Side-chain swaps in a minibinder against a gamma-glutamylcyclotransferase family protein

The target is a gamma-glutamylcyclotransferase family protein from Pectinidae.

Target sequence: MKVFVYGTLQRGQPNFQLFDDTKDGCYKSLGVGMTTKKYPLVIASKFNIPFMLPVEGTGNKIKGEVYEVDDRMLEVLDELERHPTFYRREMIPVTSEDGSTVDCGCYLLFNFREDLLKLPFYDTYDSNGSHDLPYVPSSSRDVGKNYNLISSVKNVD

Starting binder sequence: MTPMEMVDEVFDAMYERLFDGFVAMRKALDRQGASPEARKRLKEMYVARHEELIRQHKAMRKRVREELAQQ

Backbone model:
Amino acid sequence: MKVFVYGTLQRGQPNFQLFDDTKDGCYKSLGVGMTTKKYPLVIASKFNIPFMLPVEGTGNKIKGEVYEVDDRMLEVLDELERHPTFYRREMIPVTSEDGSTVDCGCYLLFNFREDLLKLPFYDTYDSNGSHDLPYVPSSSRDVGKNYNLISSVKNVD
Amino acid sequence: MTPMEMVDEVFDAMYERLFDGFVAMRKALDRQGASPEARKRLKEMYVARHEELIRQHKAMRKRVREELAQQ
């Protein structure tokens, strides 16, 4: 199965190492890709997590990376992204480097808070980018008992 | 902190736990060495239950907020 990654799973980004750490799974880079449709890509929560929102036609065409993965690796990705309750993996068309269009699994944030649409929209993600919103890994998250990631990005109404 | 803010804080914490339950179930199945078929079946059942619990949570949250707002 082909997957399109746009956030922390890109090469050189904080969660890319998951691919190599998964000893019983396989992956192969198919290079850079771009979504054929526009989507909002925002950086949100106190942890500066990148989210692509399922609002087709709004925002930008998103630059990312395409990987071919086996069933075990897909299971591990679904676990990281908490599919389908937190993110939902959907098939979307992606333009590959050779100009061809391929359908890729992509993790989108469904049932999101509408105020996320007021945030800046990006066309690419780098944790250390000029936005000054560096990603906070789960191992570094030392927020008080009153911070709830889910309600900060998911619709609670 | 206002009473409404206190209610929202409690419901936000409960909301977080609903999503944590799915993660905990998956980890338990992995520790038990459940077959791929068993994990898929139980995942589907839990997703359906999760959606029901979310709907009930939102309905309760709305009702409590409405009751508090009448004071």

Every structure and outcome here comes from computation, and none is measured in the laboratory.

In the binder's first helix, Glu16 rests against target Asn148 and Ile150 and hydrogen-bonds to the backbone of Leu149 and Ile150. What follows from swapping glutamate 16 to tyrosine?

Prediction: The variant is far less likely to bind, by the model, and the starting design stays. No reliable placement emerges, possibly because a bulky ring cannot replace the carboxylate as a partner for the target backbone.

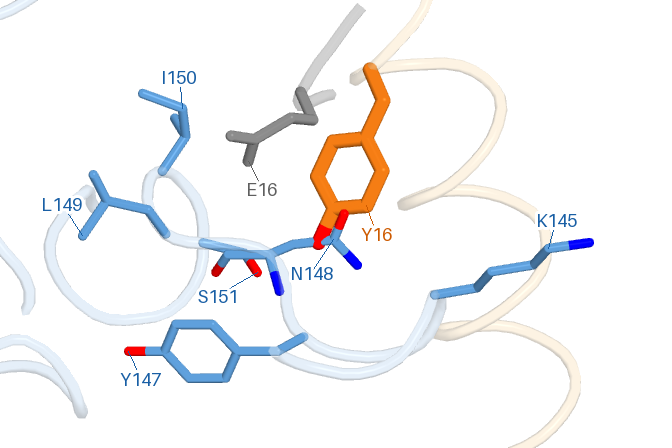
Glutamate 16 to tyrosine, overlaid on the earlier pose near target Asn148, Leu149 and Ile150, with the old side chain gray, the new one orange and target residues blue. Dashes in these pictures mark polar contacts in a single prediction; the text counts only contacts that most of the models share.

His50, in the binder's second helix, lies against target Thr85. How does swapping histidine 50 to phenylalanine compare with the start?

Prediction: The swap is predicted to boost binding greatly, making this the best design so far. Phe50 still meets Thr85, but the binder shifts. Its Asp8 now touches target Ser151, its Asp12 hydrogen-bonds to that serine's backbone, and its Phe11 reaches target Ile150. Binder Tyr15 lets go of target Ser151, Asn155 and Val156. The gain may owe more to this repositioning than to the ring's own contact.

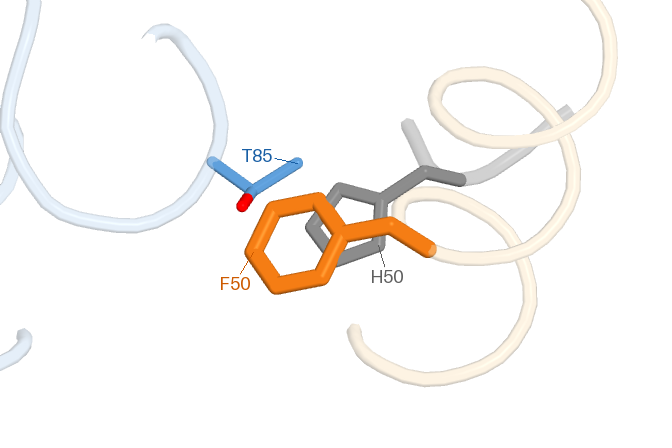
Histidine 50 to phenylalanine, beside target Thr85.

Binder Met1 and Gly21 have no lasting hold on the target, while the backbone of binder Glu9 hydrogen-bonds to target Asn148. What comes of swapping methionine 1 to glutamine, glutamate 9 to valine and glycine 21 to aspartate together?

Prediction: By the model, this variant is more likely to bind, and all three swaps join Phe50 in the best design so far. Val9 grazes target Tyr147, while Gln1 and Asp21 find no regular partner. Binder Phe11 loses target Ile150, and binder Tyr15 loses target Arg82 and Thr85. These contacts do not explain the gain, and no single swap can take the credit.

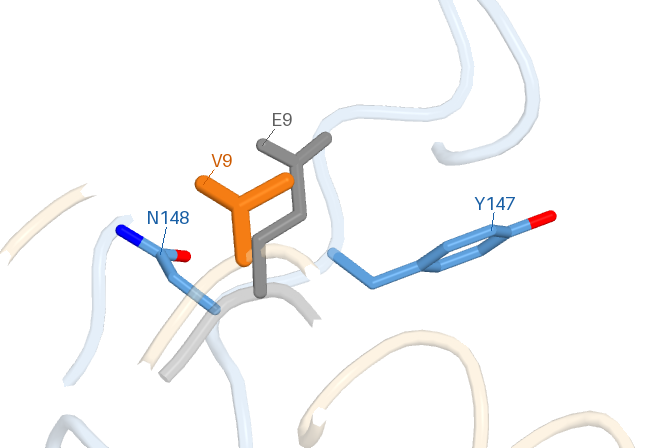
Glutamate 9 to valine, near target Tyr147 and Asn148.

Tyr46, in the binder's second helix, leans on target Thr85 and hydrogen-bonds to it. What does swapping tyrosine 46 to histidine do?

Prediction: Modelled binding is about the same, and Tyr46 is kept. The shorter histidine only brushes Thr85, suggesting that the hydrogen bond is dispensable.

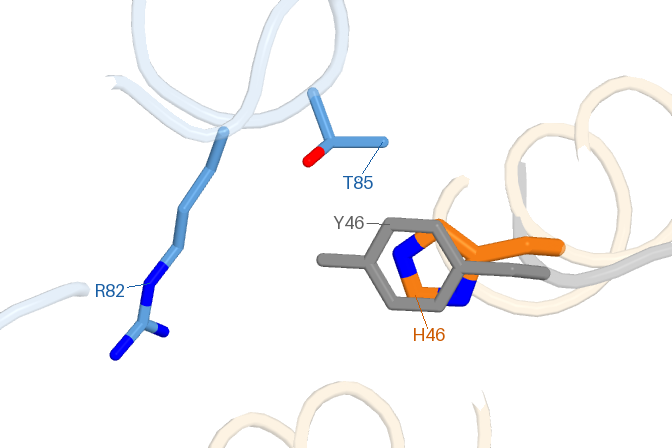
Tyrosine 46 to histidine, with target Arg82 and Thr85.

In the best design so far, binder Glu16 forms a salt bridge with target Arg82 and touches Tyr147. How does glutamate 16 to tyrosine fare in this setting?

Prediction: It is predicted to diminish binding, so Glu16 stays. Tyr16 makes no consistent contact with the target. A neutral ring probably cannot stand in for the negative charge that pairs with the arginine.

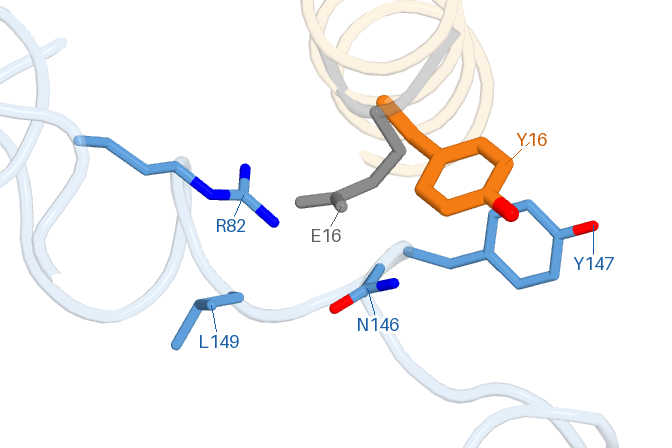
Glutamate 16 to tyrosine, near target Arg82, Asn146, Tyr147 and Leu149.

Val9, in the binder's first helix, only skims target Tyr147. What is the effect of swapping valine 9 to phenylalanine?

Prediction: The model finds the variant about equally likely to bind, and Val9 remains. The larger ring makes only glancing contact with target Asn146 and Asn148, so it seems to have no pocket to fill.

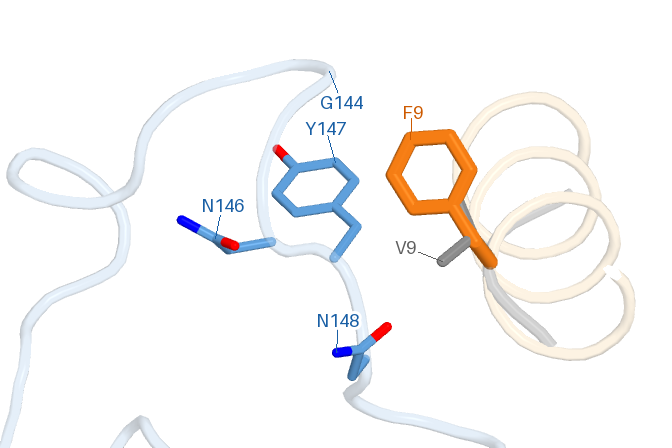
Valine 9 to phenylalanine, near target Asn146, Tyr147 and Asn148.

Binder Phe50 sits against target Thr85. What happens on swapping phenylalanine 50 to histidine, the residue it started as?

Prediction: Expected binding is essentially unchanged, and Phe50 is retained. His50 touches Thr85 too. The contacts do not explain why the earlier gain is not undone, though the three swaps adopted since may make the binder less dependent on phenylalanine.

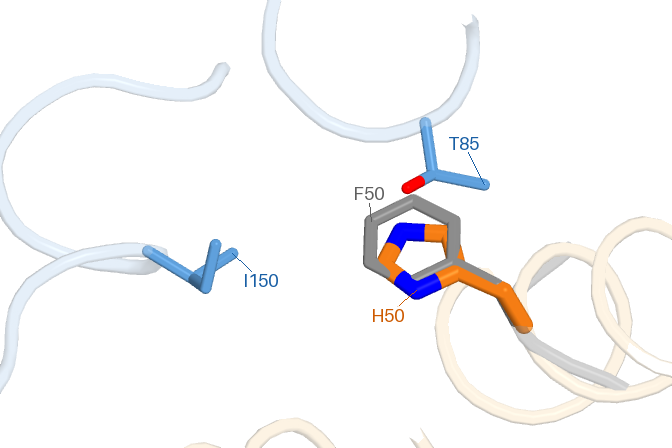
Phenylalanine 50 to histidine, with target Thr85 and Ile150.

Along the binder's first helix, Glu16 pairs with target Arg82 and touches Tyr147. Binder Val23 lies against target Glu79, with which binder Arg26 forms a salt bridge. What results from glutamate 16 to glutamine, valine 23 to serine and arginine 26 to glutamate?

Prediction: Together they are predicted to diminish binding sharply and are dropped. Gln16 hardly reaches Arg82, Ser23 hydrogen-bonds to Glu79 and Arg82, and Glu26 puts a negative charge beside Glu79. Binder Phe19 trades target Glu79 for Ile150, and binder Lys43 loses its hydrogen bond to the backbone of target His83. Two lost salt bridges and a new repulsion probably outweigh the serine's bonds, though the swaps cannot be judged separately.

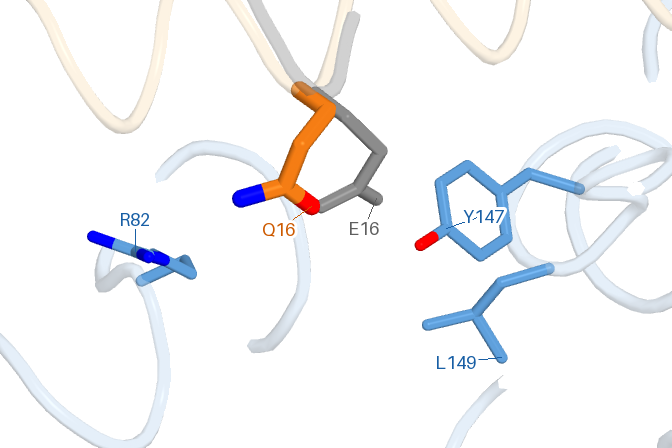
Glutamate 16 to glutamine, near target Arg82, Tyr147 and Leu149.

Binder Asp12 nestles among target Tyr147, Asn148 and Ser151, hydrogen-bonding to the serine's side chain and backbone. Binder Lys58 touches target Val156, and binder Arg65 forms a salt bridge with target Asp157. How does a variant with aspartate 12 to tyrosine, lysine 58 to valine and arginine 65 to histidine fare?

Prediction: It is much less likely to bind, by the model, and is set aside. Its position on the target is too uncertain to read contacts from. Tyrosine may be too large for the aspartate's polar niche, but the other swaps could contribute.

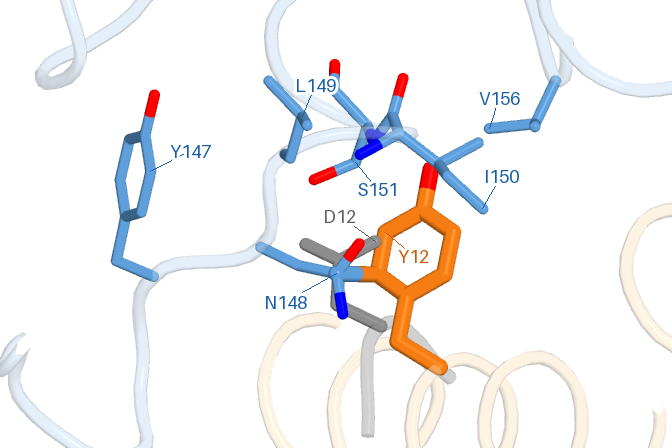
Aspartate 12 to tyrosine, near target Tyr147, Asn148 and Ser151.

With binder Phe50 resting on target Thr85, what does swapping phenylalanine 50 to tryptophan bring?

Prediction: Computed binding holds about level, and the swap is not adopted. Trp50 keeps Thr85 and reaches target Ile150, as does binder Asp12. The extra contact apparently adds little.

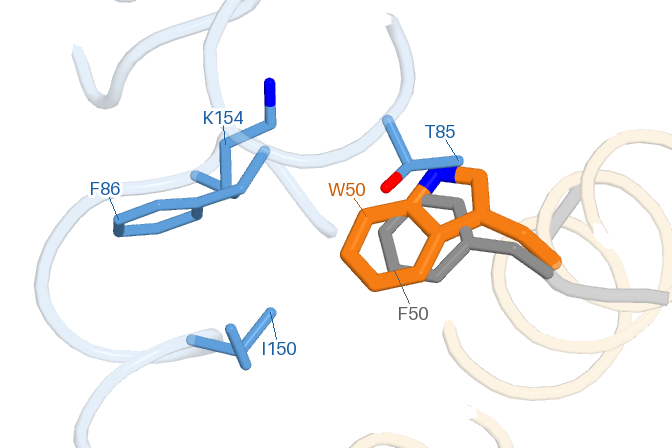
Phenylalanine 50 to tryptophan, with target Thr85, Phe86, Ile150 and Lys154.

At the same contact with target Thr85, what about swapping the binder's phenylalanine 50 to asparagine?

Prediction: This variant is about as likely to bind as the best design so far, by the model, so Phe50 stays. Asn50 still meets Thr85, and binder Asp12 gains target Ile150. Threonine has both a methyl and a hydroxyl, which may let it accept polar and nonpolar neutral neighbours alike.

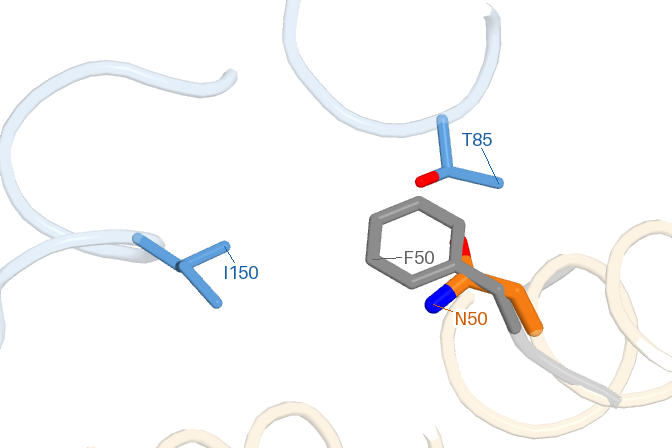
Phenylalanine 50 to asparagine, with target Thr85 and Ile150.

Late in the binder's second helix, Arg65 pairs with the opposite charge of target Asp157. What follows from swapping arginine 65 to tyrosine?

Prediction: There is no clear change in predicted binding, and Arg65 is kept. Tyr65 has no lasting target contact, which suggests that this outlying salt bridge contributes little.

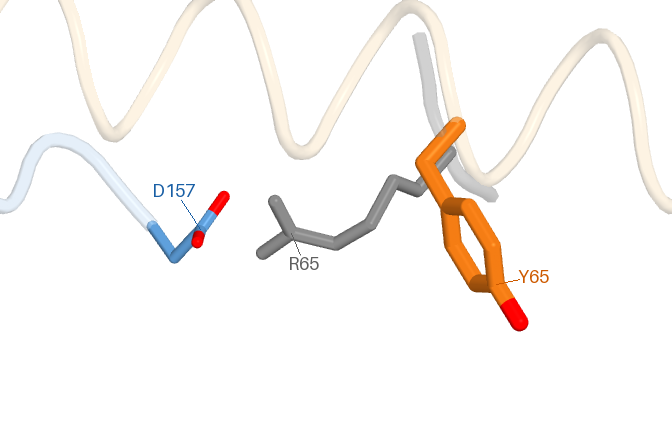
Arginine 65 to tyrosine, near target Asp157.

Ala13, in the binder's first helix, has no regular partner on the target. What does swapping alanine 13 to phenylalanine do?

Prediction: Modelled binding stays much the same, and Ala13 remains. Phe13 just grazes target Tyr147, probably burying too little surface to matter.

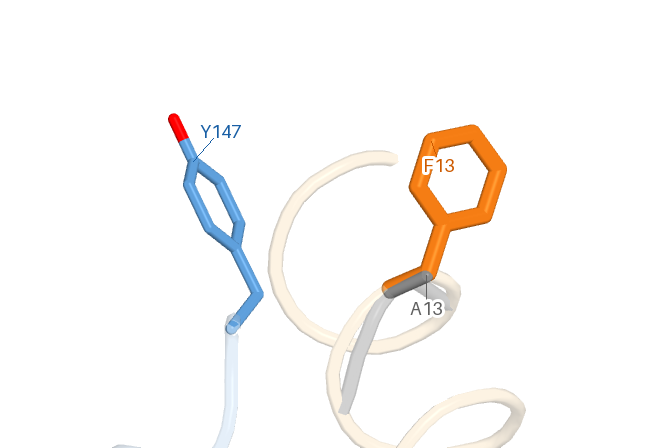
Alanine 13 to phenylalanine, near target Tyr147.

Binder Asp8 touches target Ser151, and binder Phe50 touches target Thr85. Binder Arg61, though near the positive target Arg113, lies against target Val156, hydrogen-bonds to its backbone and forms a salt bridge with Asp157. What comes of aspartate 8 to serine, phenylalanine 50 to arginine and arginine 61 to glutamate?

Prediction: The model makes this variant far less likely to bind, and none of its swaps is kept. No dependable complex emerges. Glu61 might repel Asp157, but a charge at position 50 or the loss of Asp8 could also be responsible.

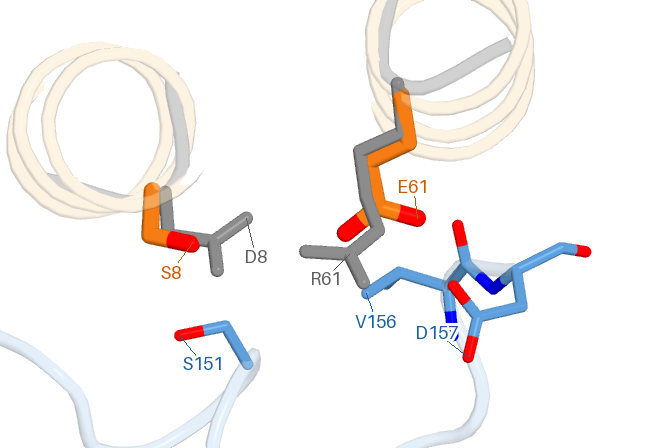
Arginine 61 to glutamate and aspartate 8 to serine, overlaid on the earlier pose near target Ser151, Val156 and Asp157.

Binder Asp8 meets target Ser151, binder Glu16 engages target Arg82 and Tyr147, and binder Val47 rests on target Pro84. What is the effect of aspartate 8 to glutamate, glutamate 16 to lysine and valine 47 to alanine?

Prediction: The combination is predicted to diminish binding greatly and is discarded. The binder cannot be placed with any certainty. Lysine would face a like charge in Arg82, and alanine would cover less of Pro84, though neither effect is isolated.

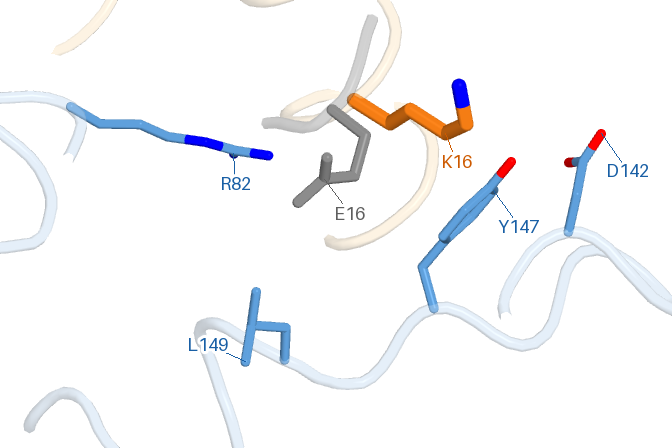
Glutamate 16 to lysine, overlaid on the earlier pose near target Arg82, Tyr147 and Leu149.

Binder Asp12 hydrogen-bonds to target Ser151 beside Tyr147 and Asn148, binder Ala13 has no steady partner, and binder Arg61 holds target Val156 and Asp157. How do aspartate 12 to alanine, alanine 13 to tyrosine and arginine 61 to serine fare together?

Prediction: Binding is much less likely, by the model, and the best design so far stands. Ala12 retains only Asn148, Tyr13 finds no partner, and Ser61 scarcely reaches Val156. Binder Gln1 gains a hydrogen bond to target Asn146 and binder Asp8 gains bonds to target Asn148 and Ser151, while binder Lys43 loses its bond to target His83. The likely cost is the loss of polar anchoring at position 12, position 61 or both.

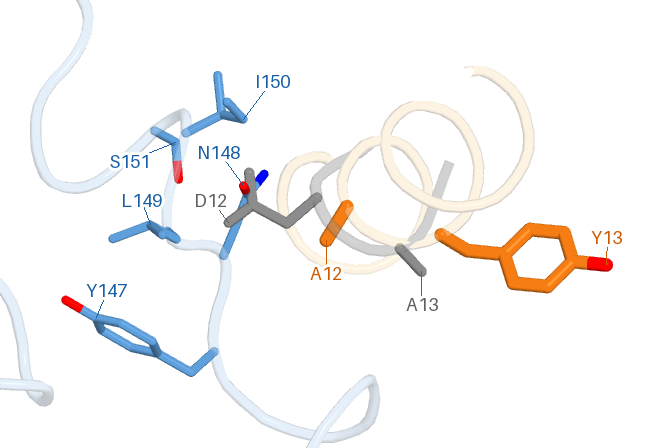
Aspartate 12 to alanine and alanine 13 to tyrosine, near target Tyr147, Asn148 and Ser151.

Binder Tyr15 lies against target Ile150, binder Phe22 brushes target Glu79, and binder Arg65 pairs with target Asp157. What results from tyrosine 15 to lysine, phenylalanine 22 to alanine and arginine 65 to glutamine?

Prediction: These swaps are predicted to diminish binding severely and are not carried forward. No trustworthy arrangement of the two proteins appears. Since position 65 tolerates losing its salt bridge, suspicion falls on the two lost rings, particularly where a charged lysine replaces the cover for nonpolar Ile150.

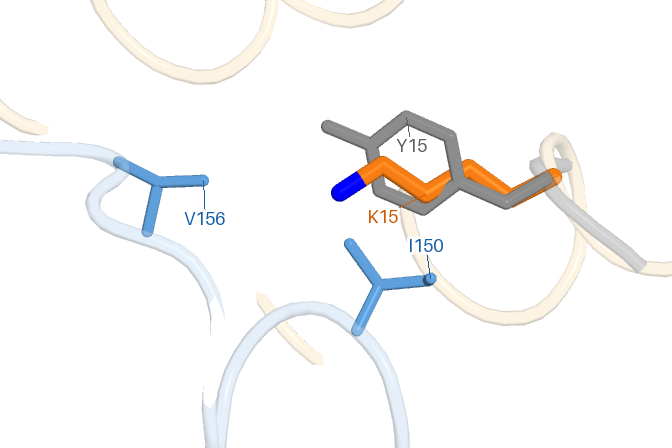
Tyrosine 15 to lysine, overlaid on the earlier pose near target Ile150 and Val156.

The best design overall carries methionine 1 to glutamine, glutamate 9 to valine, glycine 21 to aspartate and histidine 50 to phenylalanine. By the model, it is far more likely to bind than the start, and its interface is predicted with confidence.

Final binder sequence: QTPMEMVDVVFDAMYERLFDDFVAMRKALDRQGASPEARKRLKEMYVARFEELIRQHKAMRKRVREELAQQ

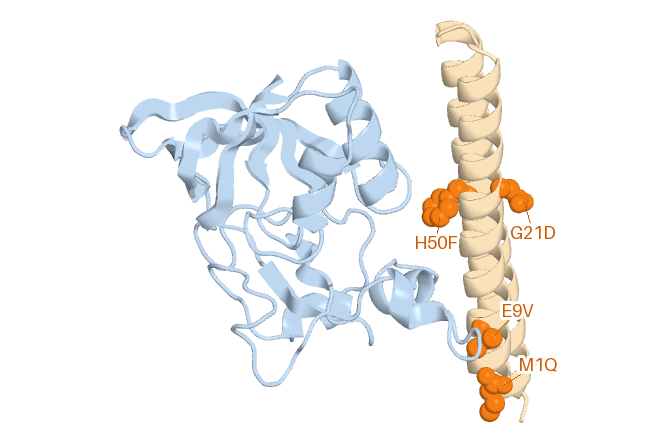
The whole final complex, with the target pale blue, the binder pale orange and the side chains that differ from the start as orange spheres.

The predictions favor a binder that matches the target's charges and covers its nonpolar side chains. On the first helix, that means an acid at position 16 for target Arg82, a compact hydrogen-bond acceptor at 12 for target Ser151, an aromatic ring at 15 for target Ile150 and a positive charge at 26 for target Glu79. On the second, it means a nonpolar side chain at 47 for target Pro84 and arginine at 61 for target Val156 and Asp157. Of these, only position 16 is tested alone, and the rest are inferred from contacts and combined swaps.

Phenylalanine at binder position 50 brings a large predicted gain in the starting design, yet histidine, tryptophan and asparagine serve about as well in the final one. Single swaps at 9, 13, 46 and 65 change little. The predictions favor avoiding tyrosine at 16 and, more tentatively, like charges facing target Glu79, Arg82 or Asp157, a much larger or smaller residue at binder position 12, and the joint loss of the binder's rings at 15 and 22.